Shaping a minibinder against a DEK-C domain protein

The starting design was a 94-residue minibinder with three helices, two of which lay against the target, a DEK-C domain-containing protein from Fagaceae.

Target sequence: MGLKIQERIEKTVRKILEESDMEKMTEHKIRKQASAELNLDLSDPPFKAFICYVVESFLEQQQQEELE

Starting design: QKKKKKKLKILLFKIKIKAQKKKRTKTQKEDSPGDIEDILEDILDIFQFILVDIAKDILDKNEEISDEDIDKILKIVEKILSFIVIFLKKIVNN

Predicted complex (target, then binder):
Amino acid sequence: MGLKIQERIEKTVRKILEESDMEKMTEHKIRKQASAELNLDLSDPPFKAFICYVVESFLEQQQQEELE
Amino acid sequence: QKKKKKKLKILLFKIKIKAQKKKRTKTQKEDSPGDIEDILEDILDIFQFILVDIAKDILDKNEEISDEDIDKILKIVEKILSFIVIFLKKIVNN
């Protein structure tokens, strides 16, 4: 999987997480929305694993941020 | 109150991620067309939404609930989701 594709996926997933209500989101919904926005099939296991990694990184950052 | 709700949102989302990770880690990779996996993920999403919504409703109705009791509720949700994951995997793999 190319680095340019990973970068696009990560940017899109982070955007979705920032715009969405965490209570209504799941990893699966994030993947489906990213797939639609990028017009890419993200159902293969390497894409799922990478998206899981991005979501986990985002949540860790959110837990560290206590500005408000 | 707002900070407590944000903490709860993050914790509930982490529980959903753990359930999804557990599904992926124990699933055999050589099987199944993407259609079956998507169906299982849709079913898991439905259970996740229902359980999380119920837990949130309970916590919202009990505004004076202790942090210890909140932790117990979150652990129950995690256990139920883990059972659902194991059950869904057994349907597909056996």
């Amino acid at each position: 999987m190319g680095l340019k594709i990973q970068e696009r996926i990560e940017k899109t997933v982070r955007k979705i997480l920032e715009e969405s209500d965490m209570e209504k989101m799941t990893e699966h919904k994030i993947r489906k929305q990213a797939s639609a926005e990028l017009n890419l099939d993200l159902s293969d296991p390497p894409f799922k694993a990478f998206i899981c990694y991005v979501v986990e990184s985002f949540l860790e950052q959110q837990q560290q941020e206590e500005l408000e | 109150q707002k900070k407590k709700k944000k903490k709860l949102k993050i914790l509930l989302f982490k529980i959903k991620i753990k359930a999804q990770k557990k599904k992926r880690t124990k699933t055999q990779k050589e099987d199944s067309p993407g259609d079956i996996e998507d169906i299982l993920e849709d079913i898991l999403d439905i259970f996740q939404f229902i359980l999380v919504d119920i837990a949130k409703d309970i916590l919202d109705k009990n505004e004076e609930i202790s942090d210890e009791d909140i932790d117990k509720i979150l652990k129950i949700v995690e256990k139920i989701l883990s059972f659902i994951v194991i059950f869904l995997k057994k349907i597909v793999n056996n």

Helix 1 set Ile10, Phe13 and Ile17 on a hydrophobic patch formed by target Met22, Met25, Val55 and Leu59. Helix 2 offered acidic side chains to target His28, Arg31 and Lys48. All structures and changes in binding described here came from computer prediction, not from experiments. Every swap was in the binder, and each design was built on and compared with the template, the best design up to that point.

The first design combined p.Lys9Ala, p.Lys14Tyr, p.Lys21Tyr and p.Phe49Ile. The three lysines had made polar contacts with target Glu23, Gln63 and Glu56, respectively, and Phe49 had leaned on target Lys24. The modelled interaction got weaker, and the binder could not be placed reliably. Removing positive charges beside an acidic surface was a plausible cause.

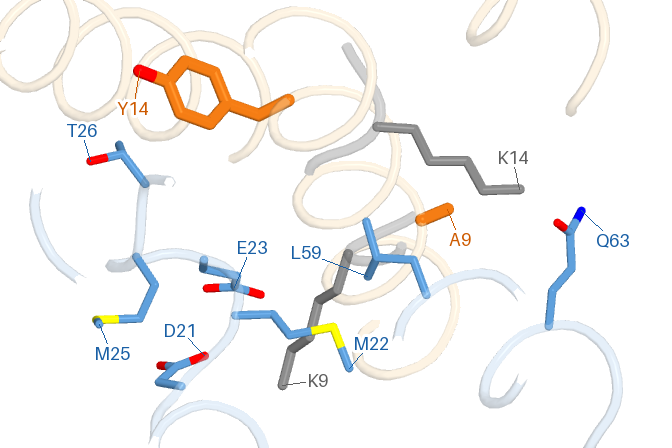
Swaps p.Lys14Tyr and p.Lys9Ala, overlaid on the template's pose near target Glu23, Leu59 and Gln63, with old side chains gray, new ones orange and target residues blue. Here and below, any dashes link polar atoms that lie close in one sampled model; the description keeps to bonds found in a majority of the models.

Next came p.Lys7Arg, at a position with no lasting target contact, and p.Phe49Gln, replacing the ring against target Lys24. Predicted affinity was much higher. Arg7 stayed clear of the target, while Gln49 hydrogen-bonded to the backbone of target Glu23, suggesting that a polar side chain suited this edge. Both swaps entered the template.

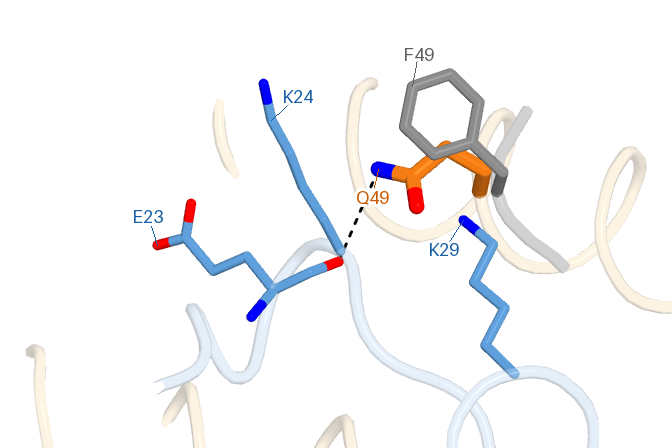
Swap p.Phe49Gln near target Glu23, Lys24 and Lys29.

Another design carried p.Lys4Gln, p.Lys6Glu, p.Asp45Asn and p.Val52Leu. Lys6 had hydrogen-bonded to target Gln62, Asp45 had met target Thr26 and His28, Val52 had grazed target Glu23, and Lys4 had no regular partner. It ranked far worse, with no dependable pose. Reversing the charge at 6 or neutralizing 45 may have been responsible.

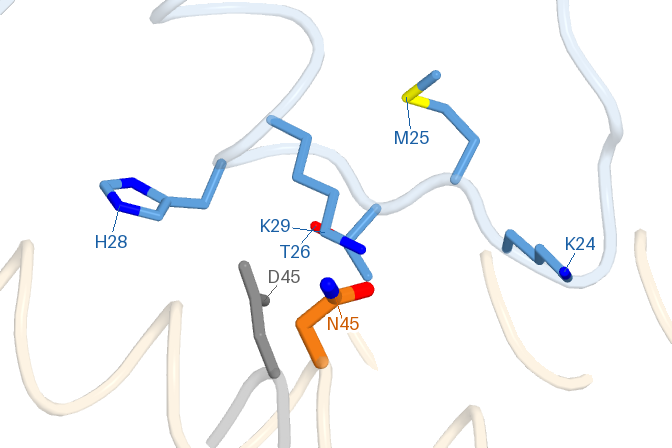
Swap p.Asp45Asn, overlaid on the template's pose beside target Thr26 and His28.

Swap p.Arg24Asn, paired with p.Gly34Lys, replaced an arginine that formed a salt bridge with target Glu27 and rested on target Lys48. Gly34 had made no stable contact. The pair was predicted to boost binding greatly. Asn24 still touched target Lys48, while Lys34 formed salt bridges with target Asp41 and Asp44 and a hydrogen bond with target Ser43. The new anchor probably helped, as might removing a positive charge beside target Lys48. Both were kept.

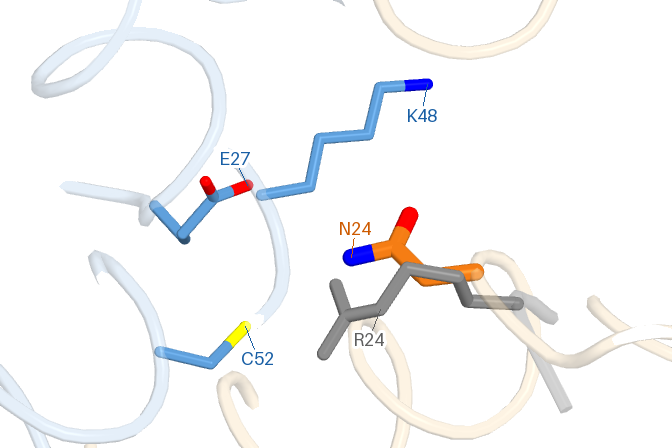
Swap p.Arg24Asn among target Glu27, Lys48 and Cys52.

Ile17, nestled against target Val55 and Glu56, changed through p.Ile17Phe, alongside p.Phe47Lys away from the target. The predicted effect was strongly negative, and the binding mode became uncertain. The ring may have been too bulky, or losing Phe47 may have unsettled the binder's fold.

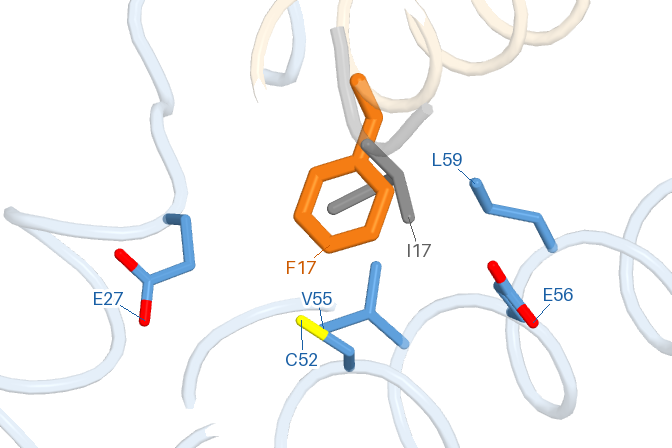
Swap p.Ile17Phe near target Val55, Glu56 and Leu59.

The same isoleucine was replaced in p.Ile17His, together with p.Ile46Lys at another noncontacting position. This design ranked much worse and lacked a trustworthy pose. A polar ring seemed a poor match for target Val55, though the added lysine could also have disturbed the fold.

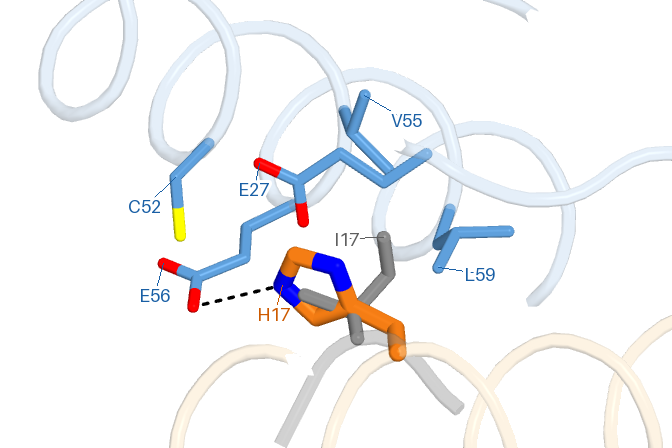
Swap p.Ile17His near target Val55, Glu56 and Leu59.

Then came p.Lys3Arg, p.Asp45Glu, p.Gln48Leu and p.Lys56Arg. Lys3 had hydrogen-bonded to the backbone of target Glu66, and Asp45 to target Thr26 and His28. Gln48 had brushed target Thr26, and Lys56 had paired with target Glu23. The modelled interaction got much weaker. Glu45 preserved the hydrogen bonds, but both arginines only skimmed the target and Leu48 lost touch. Keeping the charges was apparently not enough.

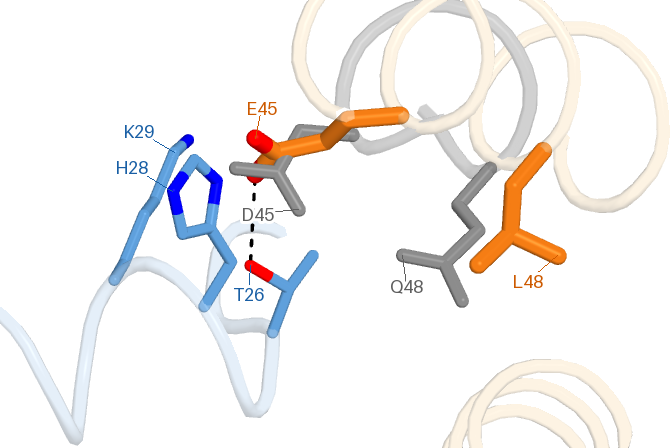
Swaps p.Asp45Glu and p.Gln48Leu near target Thr26, His28 and Lys29.

Swaps p.Asn24Ser and p.Gln28Ser shortened the residue resting on target Lys48 and a neighbor with no consistent contact. Predicted affinity was far lower. Neither serine engaged the target, and Lys34 lost its bridge to target Asp44. These modest changes did not fully explain the drop.

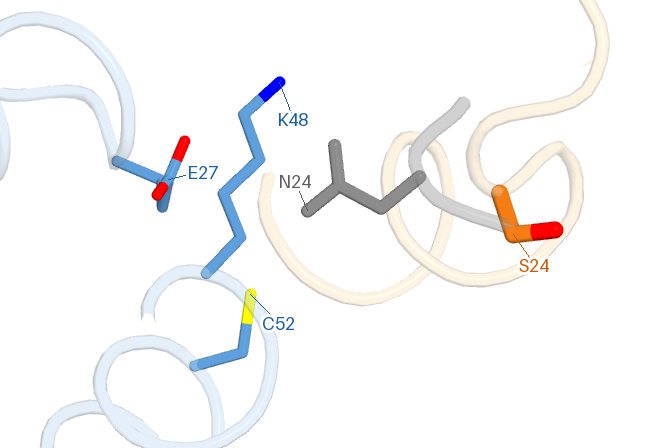
Swap p.Asn24Ser among target Glu27, Lys48 and Cys52.

The following design combined p.Ile10Leu, p.Ser32Val, p.Glu41Leu and p.Gln49Glu. Ile10 had sat against target Met22, Gln62 and Gln63, Glu41 had bridged target Arg31 and Lys48, and Gln49 lay along target Lys24. Ser32 was a loop residue without a partner. The set was predicted to diminish binding sharply, and no reliable pose emerged. Losing the charge at 41 was one likely cost, since leucine cannot form salt bridges.

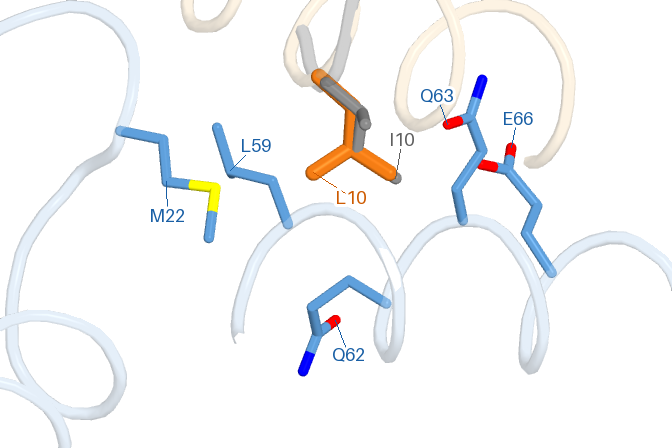
Swap p.Ile10Leu near target Met22, Gln62 and Gln63.

Ile10 and Glu41 changed again in p.Ile10Met, p.Phe13Ala, p.Asp38Asn and p.Glu41Phe. Phe13 had filled the center of the hydrophobic patch, and Asp38 had engaged target His28 and Lys32. The design ranked far worse, and its placement was uncertain. Alanine presumably left a hollow, while helix 2 lost charges that complemented the target.

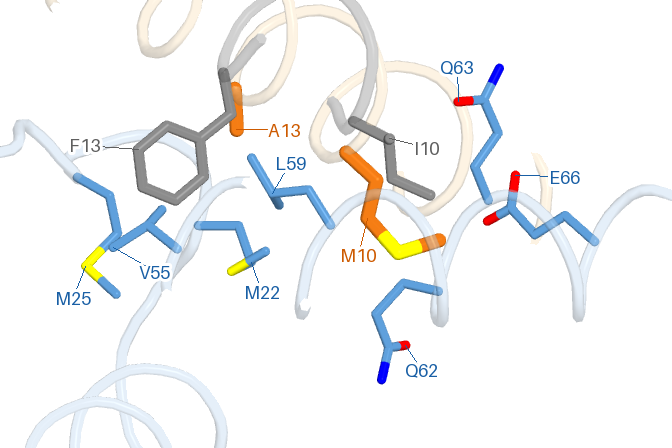
Swaps p.Phe13Ala and p.Ile10Met near target Met22, Met25, Val55 and Leu59.

With p.Lys6Met and p.Gln20Arg, the residues replaced were a lysine now paired with target Glu66 and a glutamine lying against target Glu27. The predicted effect was heavily negative. Met6 made only glancing contact, and Arg20 brushed target Glu27 without forming a salt bridge. Looser contact at both sites may have contributed.

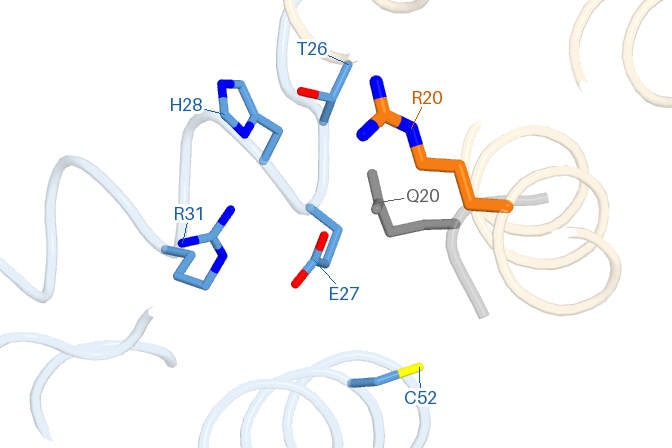
Swap p.Gln20Arg near target Thr26, Glu27 and His28.

Swaps p.Lys9Leu and p.Phe13Ile replaced the lysine bridging to target Glu23 and the ring in the hydrophobic patch. Predicted affinity fell steeply, leaving no convincing pose. Isoleucine perhaps could not cover the same area as phenylalanine, though the missing charge at 9 could equally have mattered.

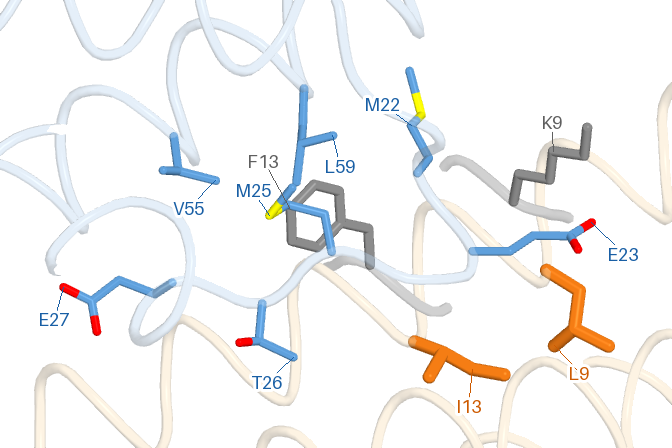
Swaps p.Phe13Ile and p.Lys9Leu, overlaid on the template's pose near target Glu23, Met25 and Val55.

Next were p.Glu30Tyr, p.Lys56Val, p.Glu64Lys and p.Lys89Glu. Only Lys56 had engaged the target, through packing and a salt bridge with target Glu23. The modelled interaction got stronger. Val56 kept the packing without the bridge, and the other new residues stayed off the interface. The contacts offered no clear explanation, especially as Asn24 lost touch with target Lys48. All four swaps joined the template.

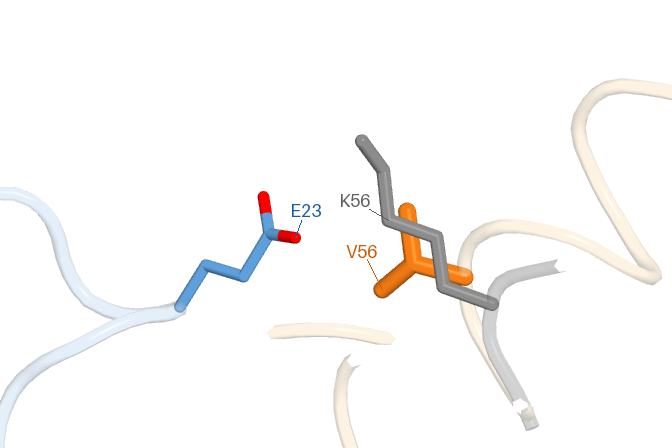
Swap p.Lys56Val beside target Glu23.

Swaps p.Lys6Pro and p.Ile10Val altered the partner of target Glu66 and the isoleucine against target Met22, Gln62 and Gln63. The result ranked much worse. Pro6 made no lasting contact, and Val10 only grazed target Leu59 and Gln63. Proline may have disrupted the helix, and valine seemed too short to fill the site.

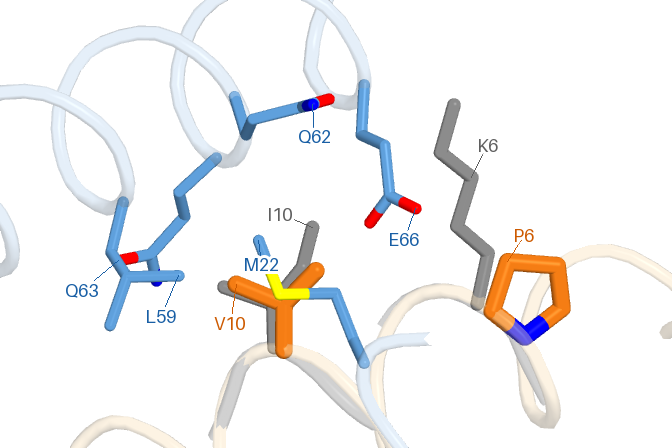
Swaps p.Ile10Val and p.Lys6Pro near target Met22, Leu59, Gln63 and Glu66.

Another design paired p.Lys34Tyr with p.Asp45Asn. Lys34 had bridged to target Asp41, and Asp45 had hydrogen-bonded to target Thr26 and His28. The pair was predicted to diminish binding greatly, with no settled pose. Both swaps removed a charge, probably loosening the hold of helix 2.

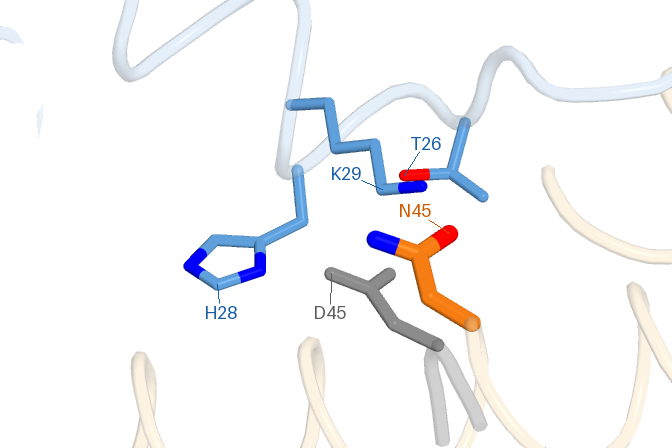
Swap p.Asp45Asn, overlaid on the template's pose near target Thr26, His28 and Lys29.

Histidines came in with p.Lys6His and p.Lys14His. Lys6 had paired with target Glu66, while Lys14 had contacted target Leu59, Glu60 and Gln63. Predicted affinity was essentially unchanged, and the template stayed as it was. The salt bridges disappeared, but His6 still rested on target Glu66, and His14 kept the packing on target Leu59 and the hydrogen bond to target Gln63. Those contacts apparently sufficed.

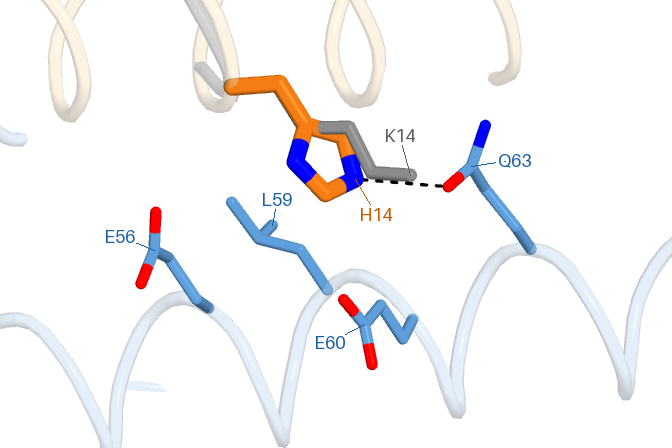
Swap p.Lys14His near target Leu59, Glu60 and Gln63.

Swaps p.Ile17Asp, p.Glu41Asn, p.Asp45Gln and p.Gln49Glu were made together. Ile17 had lain against target Glu27, Val55 and Glu56, Glu41 had bridged target Arg31 and Lys48, Asp45 had held target Thr26 and His28, and Gln49 had touched target Lys24. The modelled interaction got far weaker, and the pose was unreliable. Aspartate at 17 would put a negative charge between target glutamates, likely compounding the losses on helix 2.

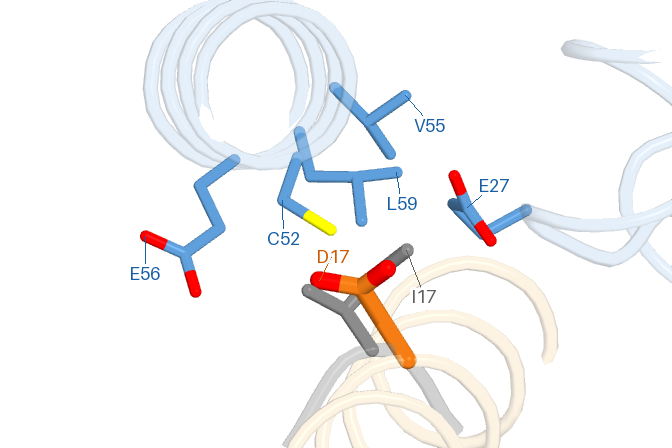
Swap p.Ile17Asp near target Glu27, Val55 and Glu56.

The best design overall carried p.Lys7Arg, p.Arg24Asn, p.Glu30Tyr, p.Gly34Lys, p.Phe49Gln, p.Lys56Val, p.Glu64Lys and p.Lys89Glu. It ranked far better than the start, and its interface was predicted with confidence.

Final design: QKKKKKRLKILLFKIKIKAQKKKNTKTQKYDSPKDIEDILEDILDIFQQILVDIAVDILDKNEKISDEDIDKILKIVEKILSFIVIFLEKIVNN

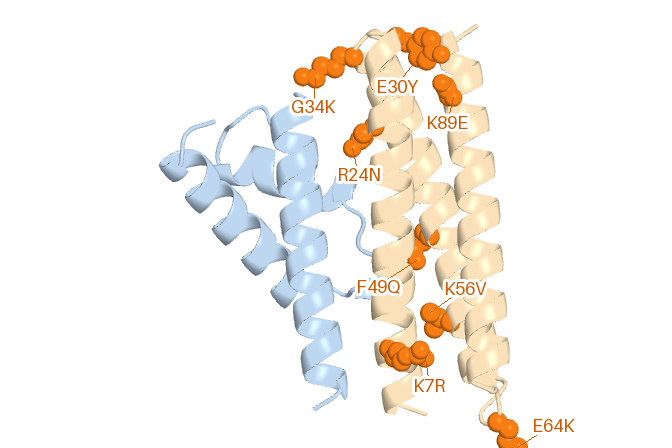
The whole final complex, with the target pale blue, the binder pale orange and side chains that differ from the start as orange spheres.

Since swaps always came in groups, the lessons for single positions remained inferences. The predictions favored a hydrophobic center on helix 1, with the broad ring of Phe13 flanked by Ile10 and Ile17. Around it, they favored binder lysines at 9, 21 and 34 facing target Glu23, Glu56 and Asp41. They also favored binder Glu41 against target Arg31 and Lys48, and Asp45 against target Thr26 and His28. The higher-ranking designs had neutral amides at binder positions 24 and 49, while 6 and 14 accepted lysine or histidine and 56 did not need a charge. The predictions argued against shrinking or reshaping the hydrophobic trio, putting a ring or an acid at 17, placing proline in helix 1, and stripping the charges from binder positions 34, 41 and 45.